# A minibinder against a bacterial cytidyltransferase-like protein

A phenylalanine on the target's last helix, set among charged residues, was the most distinctive feature of this site. The target was a bacterial cytidyltransferase-like domain-containing protein, and the binder an 88-residue minibinder. All structures and binding outcomes here came from computation rather than measurement.

Target: MRNGKKIGITAGTFDLCHAGHMLVFKEAKTVCDYLIVALQDDPSDTPPDYRGKKKNKPVMSLEERKVILEGIRYIDEIVVYHSEQDLHDLLVKLEPDIRIIGSDWKGKNYTGHELPMETYFNSRGHSFSTSALRERVFKAEFLKSKEQERRGASE

Starting binder: GLKDFMSEEELEQLAEMFEEVENSPDPRLQAMTPPEKALMAFRKLLRMNDPDEEGPPGPLHPEDYILTPEDLEFADELYEAIMEWRNQ

Here is the predicted structure of the unmutated complex.
């Protein structure tokens, strides 16, 4: 509690910000009074994750993602971080009252899981995702390109 | 073709994921045709490589198993690209 406000924090890249991200922020505000978003600048410049896979570069620049998030009424503060170690250090420094994280992490060793703060696991009551949006764009462009090739072929 | 939209590294990753889907004990995947499995591999790869995916590599979500006619056309192209890559 700071100045009588419960401080919440959630972390992510928030690339191609979509309806699912809005629902996450809305749910977060049901359990905190002041929501901090820890925004990762570029996960592709960090060491491979625990799976050994290098993360993809975001489609949107850091500045584009910041401008979008600054327009969202649920978010009270945005803090940029780079590595998982930087996120851990940020959590230690800010001492938020509650960590908001995806329910897929329940029972797993997410960054900061050992810290003495309450954890709230988001419900996943929707089907919106960055992955689905990326497929929709990719498929649409590919099928458009295939149709142009058909029109260009002599018969 | 699909080669204009995917790098050699991306095609390799897709082919590796396709093999994983082919060998899956999951009954939903076992019932699928090879092109449908190629689409499932593509969807799983997108989820694993999503910069906003903070959890461990998760399974496909229930909605990923929904296939439209347009999806099936795309699935055929994915499967063809995988087989061409394997045979080079």
């Amino acid at each position: 509690m700071r100045n009588g406000k419960k401080i919440g924090i959630t972390a992510g890249t928030f690339d191609l910000c979509h309806a699912g991200h809005m629902l996450v922020f809305k749910e977060a505000k049901t359990v905190c009074d002041y929501l901090i978003v820890a925004l990762q600048d570029d996960p592709s410049d960090t060491p491979p994750d625990y799976r050994g896979k290098k993360k993809n570069k975001p489609v949107m620049s850091l500045e584009e993602r910041k401008v979008i998030l600054e327009g969202i009424r649920y978010i009270d503060e945005i803090v940029v971080y780079h590595s998982e170690q930087d996120l851990h250090d940020l959590l230690v420094k800010l001492e938020p009252d509650i960590r908001i994280i995806g329910s897929d992490w329940k029972g797993k060793n997410y960054t900061g899981h050992e810290l003495p703060m309450e954890t709230y696991f988001n419900s996943r009551g929707h089907s919106f995702s960055t992955s689905a949006l990326r497929e929709r764009v990719f498929k649409a462009e590919f099928l458009k390109s295939k149709e142009q090739e058909r029109r260009g072929a002599s018969e | 073709g699909l080669k204009d939209f995917m790098s050699e590294e991306e095609l390799e990753q897709l082919a590796e994921m396709f093999e994983e889907v082919e060998n899956s004990p999951d009954p939903r995947l076992q019932a699928m045709t090879p092109p449908e499995k190629a689409l499932m591999a593509f969807r799983k790869l997108l989820r694993m490589n999503d910069p906003d995916e903070e959890g461990p590599p998760g399974p496909l979500h229930p909605e990923d198993y929904i296939l439209t006619p347009e999806d099936l056309e795309f699935a055929d192209e994915l499967y063809e690209a995988i087989m061409e890559w394997r045979n080079q």

That phenylalanine, target Phe138, initially met the binder's N-terminal loop and helices 3 and 4. A script chose the mutations, applying each set to the best design so far, called the parent.

## Helix 3 and its neighbours

The first design carried Leu46Met/Pro57Gln. Binder Leu46 lay against target Glu135 and hydrogen-bonded through its backbone to Ser131, while the loop residue Pro57 rested on target Tyr50 and Arg51. Against the parent, the pair was predicted to tie on binding, and was not kept. The methionine met target Arg134 instead and the glutamine only grazed Tyr50, suggesting that neither original side chain was essential.

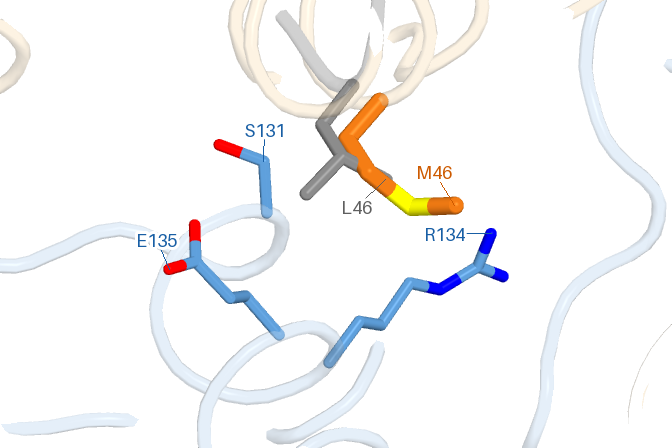
Leu46Met beside target Ser131, Arg134 and Glu135, with the old side chain gray, the new one orange and target residues blue. The close-ups each come from a single predicted structure, whose polar contacts are dashed; the discussion ignores those that don't recur across predictions.

Phe42Leu/Arg43Met/Leu45Phe altered helix 3. Binder Phe42 touched target Glu135 and Phe138, Arg43 formed a salt bridge with that glutamate, and Leu45 had no stable contact. With these mutations in place, the target was engaged worse in the model. Leu42 retained only Phe138, Met43 touched Glu135 without pairing its charge, and Phe45 found no partner. Lost packing or the lost bridge could have been responsible.

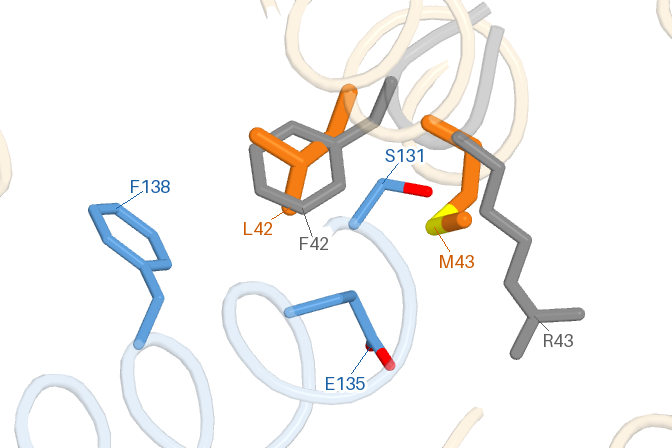
Arg43Met and Phe42Leu with target Ser131, Glu135 and Phe138.

Arg43Tyr changed only the bridging arginine, which also lay near the like charge of target Lys139. It lowered predicted affinity relative to the parent. Tyrosine still leaned on target Glu135, but the binder shifted, and a new bridge from binder Arg47 to that glutamate apparently did not compensate.

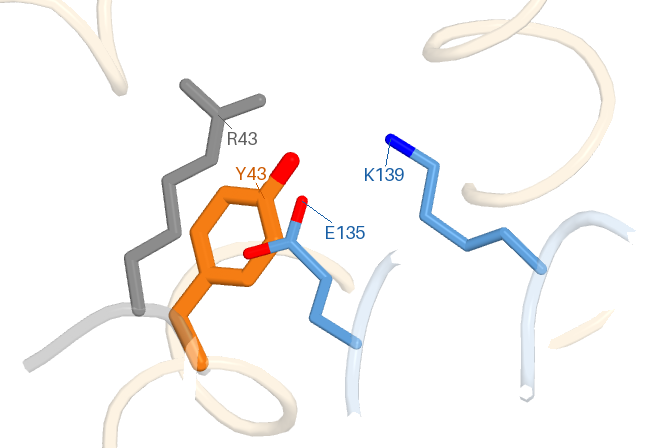
Arg43Tyr with target Glu135 and Lys139.

Arg43Glu/Phe74Trp reversed the same charge and enlarged a helix 4 residue that lay across target Phe138, Lys139 and Phe142. The pair lost heavily to the parent on computed binding. The binder could not be placed reliably, so no contacts could be read. Repulsion from target Glu135 and crowding by the indole were both plausible.

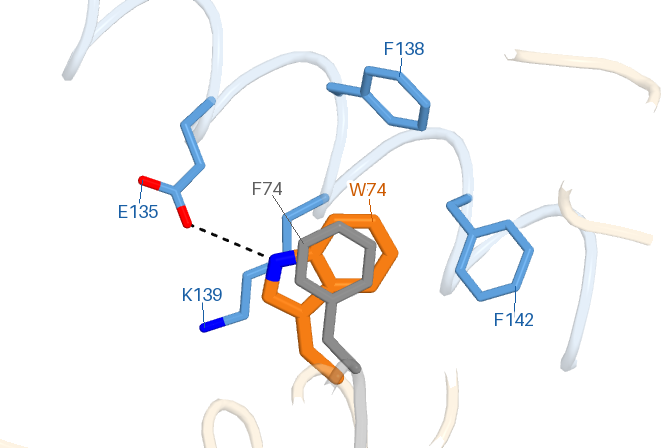
Phe74Trp with target Glu135, Phe138, Lys139 and Phe142.

Next came Gln13Glu/Leu46Asn/Glu54Gly. Binder Gln13, in helix 1, had no lasting contact, Leu46 met target Ser131 and Glu135, and the loop residue Glu54 lay against target Trp105, adding a backbone hydrogen bond. The target was predicted to be engaged better, and this design became the parent. Glu13 bridged to target Lys53, while Asn46 and Gly54 made only glancing contacts. Binder Met48 and Asn49 gained hydrogen bonds to target Lys55 and Arg51, respectively. The new charge pair was an attractive explanation, but no mutation was tested alone.

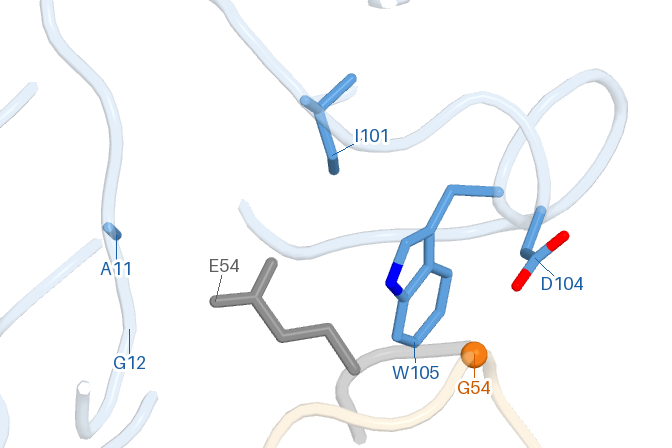
Glu54Gly with target Gly12, Asp104 and Trp105.

## The target's last helix and Tyr50 loop

Phe74Gln removed the binder ring that spanned target Phe138, Lys139 and Phe142. With the new parent as baseline, modelled affinity fell sharply. Glutamine held on to Lys139 alone, probably because a polar amide could not replace a broad hydrophobic face against the target's rings.

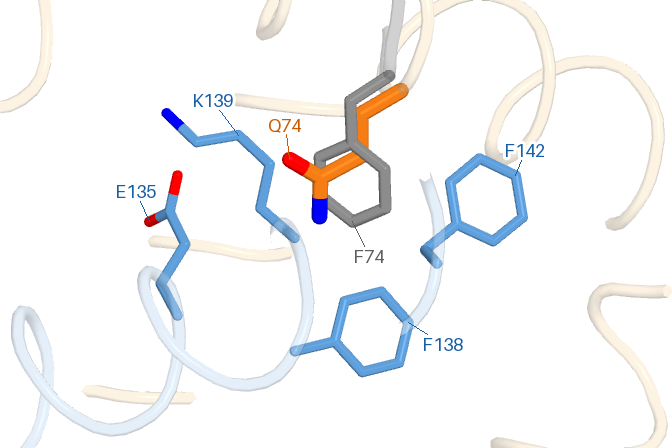
Phe74Gln with target Glu135, Phe138, Lys139 and Phe142.

Met48Leu/Gly55Tyr changed helix 3 and the following loop. The methionine rested on target Tyr50 and Arg51, its backbone bonded to Lys55, and the glycine brushed target Trp105 and Lys108. The prediction was a tie, so the parent stayed. Leucine preserved the methionine's contacts, while tyrosine reached target Pro47, Pro48, Asp49 and Trp105. A larger footprint brought no evident net benefit.

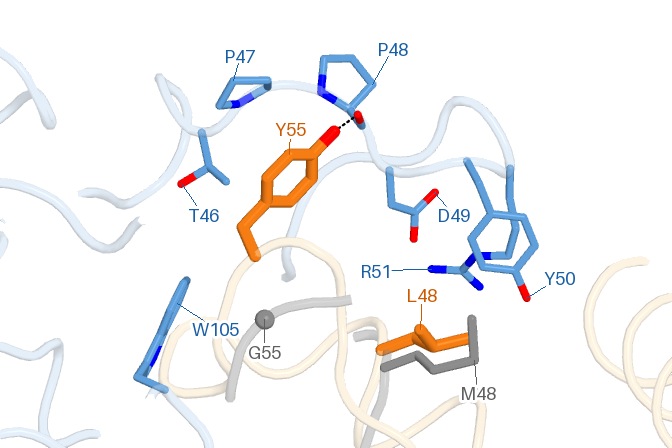
Met48Leu/Gly55Tyr with target Thr46 through Arg51 and Trp105.

Leu39Arg replaced a helix 3 residue that scarcely reached target Glu135. With it in place, the target was predicted to be engaged less well. The arginine bridged to Glu135 but also approached target Lys139. Repulsion may have outweighed a bridge to a glutamate already paired with binder Arg43.

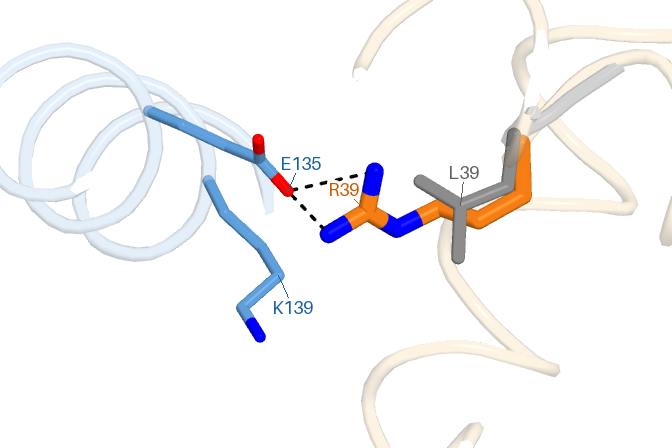
Leu39Arg with target Glu135 and Lys139.

Asp71Tyr removed a helix 4 carboxylate that bridged to target Lys139 while sitting near target Glu135. Computed affinity dropped far below the parent's. Tyrosine touched both residues but could form no salt bridge, suggesting that the charge pair was worth more than added packing or relief from the neighbouring acid.

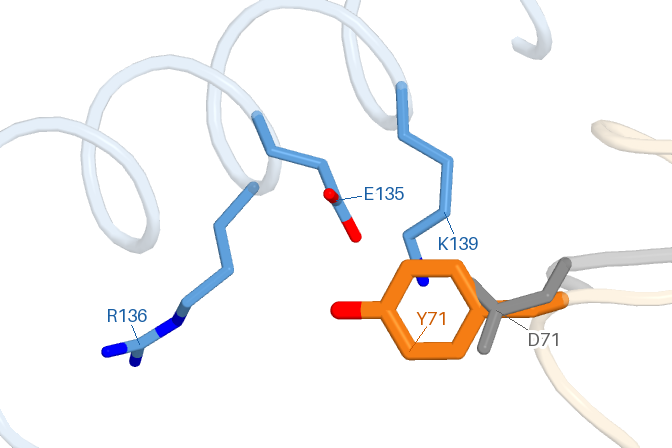
Asp71Tyr with target Glu135, Arg136 and Lys139.

## Where helix 3 meets the long loop

Arg47Lys/Asn49Arg/Asp50Gly spanned the end of the helix. Binder Arg47 lay near target Arg124, Asn49 hydrogen-bonded to target Arg51 and Asn56, and Asp50 touched target Thr130. Against the parent, this design lost on predicted binding. Lys47 bonded to target Ser131 and the Gly50 backbone to target Arg134, while Arg49 kept the Asn56 backbone bond but lost Arg51. That loss, or a loop loosened by glycine, may have contributed.

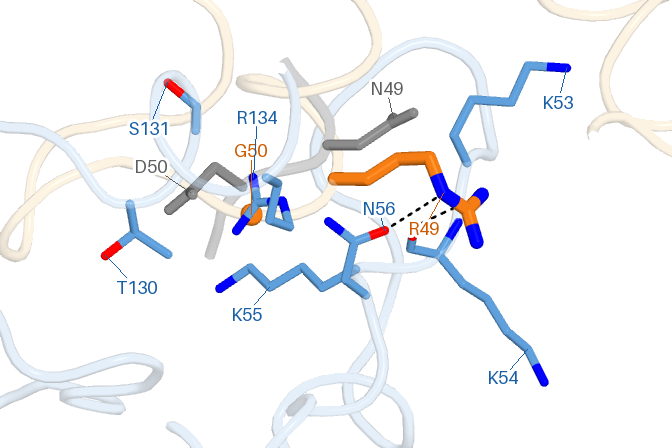
Asn49Arg and Asp50Gly with target Lys53 through Asn56, Thr130, Ser131 and Arg134.

Arg43Asn/Asp52Glu/Glu53Thr followed. Binder Arg43 paired with target Glu135, Asp52 hydrogen-bonded to the target backbone at Thr13 and Phe14, and Glu53 sat near target Asp104. The modelled target was engaged far worse, with no trustworthy placement of the binder. The cause could not be isolated, although every design that replaced Arg43 had fallen behind.

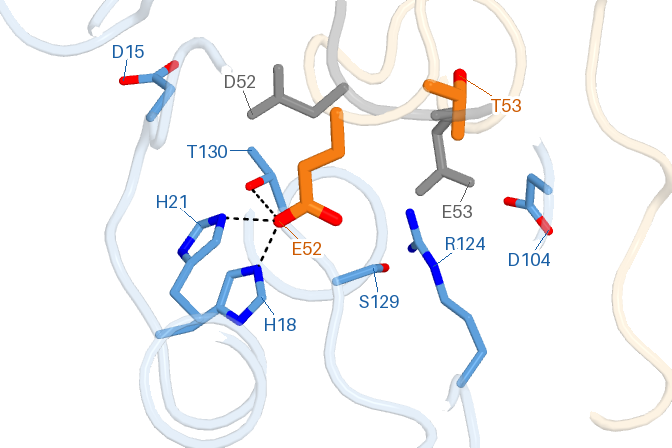
Asp52Glu and Glu53Thr with target Asp15, His18, His21, Asp104 and Thr130.

Met48Leu then appeared alone, at the position facing target Tyr50 and Arg51. It raised predicted affinity and was carried forward. Leucine kept the same partners, so its own contacts did not explain the gain. Its less flexible side chain may have settled the adjoining loop, where binder Asp50 now bridged to target Arg134. The earlier tie on this same parent implied that Gly55Tyr had cancelled the benefit.

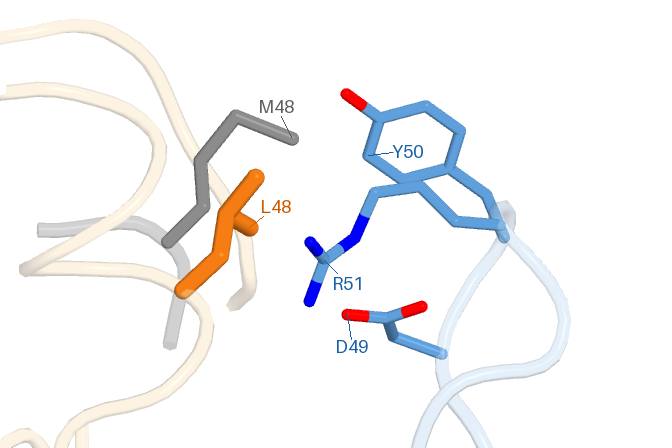
Met48Leu with target Asp49, Tyr50 and Arg51.

## The aromatic patch and its polar surroundings

Phe18Met/Phe42Tyr combined a helix 1 position lacking steady target contact with the helix 3 ring against target Glu135 and Phe138. The pair won on computed binding and became the parent. Tyr42 kept both partners, Met18 stayed off the interface, and binder Asn46 gained hydrogen bonds to target Ser131 and Arg134. Tyrosine may have suited this partly polar, partly aromatic surface, but an indirect effect of Met18 was also possible.

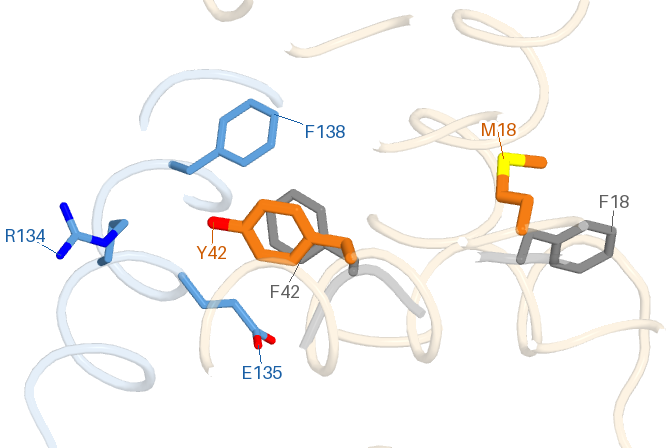
Phe42Tyr and Phe18Met with target Arg134, Glu135 and Phe138.

Asp52Glu/Gly55Asn/Glu63Leu lay entirely in the long loop. The aspartate now bonded to target His21 and the backbone of Phe14 and Asp15, the glycine skimmed target Trp105, and the glutamate touched target Ser127. The target was predicted to be engaged about as well as by the parent, which was retained. Glu52 preserved those hydrogen bonds, Asn55 bonded to the backbone of target Pro47, and Leu63 lost contact. Either acid therefore seemed workable at position 52, making Asp52Glu a less likely cause of the earlier steep loss.

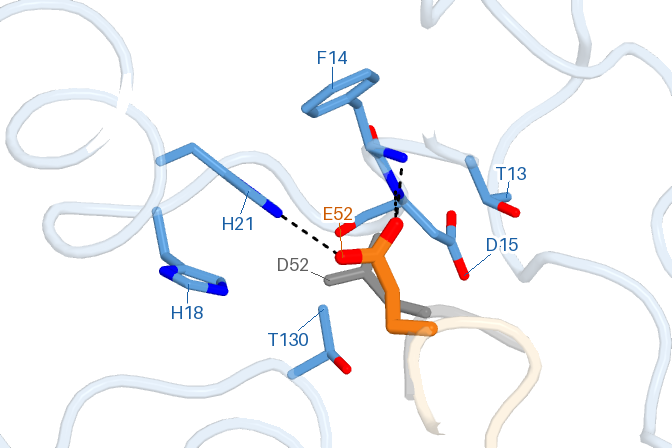
Asp52Glu with target Thr13, Phe14, Asp15, His18, His21 and Thr130.

Asp71Glu/Glu77Gln changed helix 4. Binder Asp71 bridged to target Lys139, while Glu77 lay along target Phe142, Leu143 and Lys146 and bridged to Arg150. The pair lowered expected affinity from the parent's level. Glu71 maintained its bridge, but Gln77 touched only Phe142. Neutralising position 77 was the more obvious suspect, though the longer acid at 71 could not be cleared.

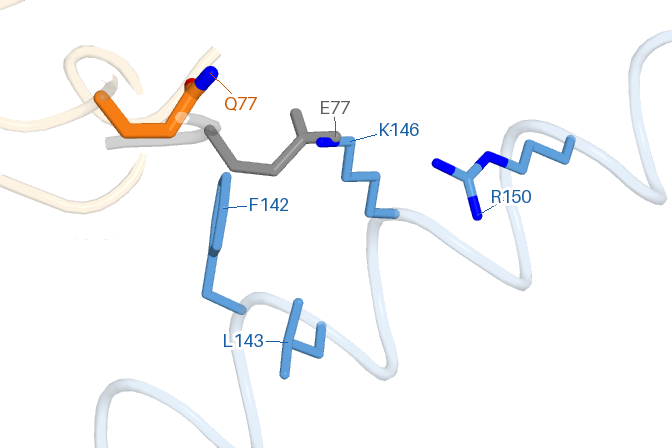
Glu77Gln with target Phe142, Leu143, Lys146 and Arg150.

## The interface as a whole

The best design carried Gln13Glu/Phe18Met/Phe42Tyr/Leu46Asn/Met48Leu/Glu54Gly. It was predicted to bind far better than the starting binder, through a confidently modelled interface.

Final binder: GLKDFMSEEELEELAEMMEEVENSPDPRLQAMTPPEKALMAYRKLNRLNDPDEGGPPGPLHPEDYILTPEDLEFADELYEAIMEWRNQ

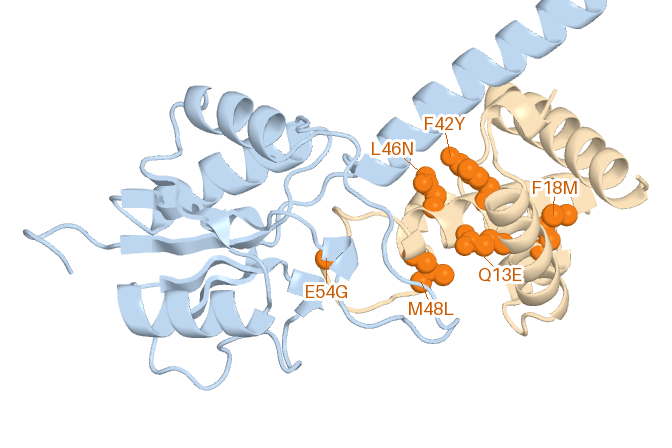
The final complex, with the target pale blue, the binder pale orange and side chains that differ from the start as orange spheres.

Along the target's last helix, the predictions favored aromatic packing bordered by complementary charges. Binder Phe74 covered target Phe138 and Phe142, accompanied by binder Phe5 and Tyr42. Around them, the preferred binder had arginine at 43 for target Glu135, aspartate at 71 for target Lys139 and probably glutamate at 77 for target Arg150.

Elsewhere they favored leucine at 48 against target Tyr50 and Arg51. Less certainly, since the evidence came from combined mutations, they supported glutamate at 13 for target Lys53, hydrogen-bonding residues at 46, 49 and 50, and an acid at 52 facing the target backbone. They argued against a polar replacement for Phe74, against giving up the charges at 43 and 71, and against an extra arginine at 39 beside target Lys139.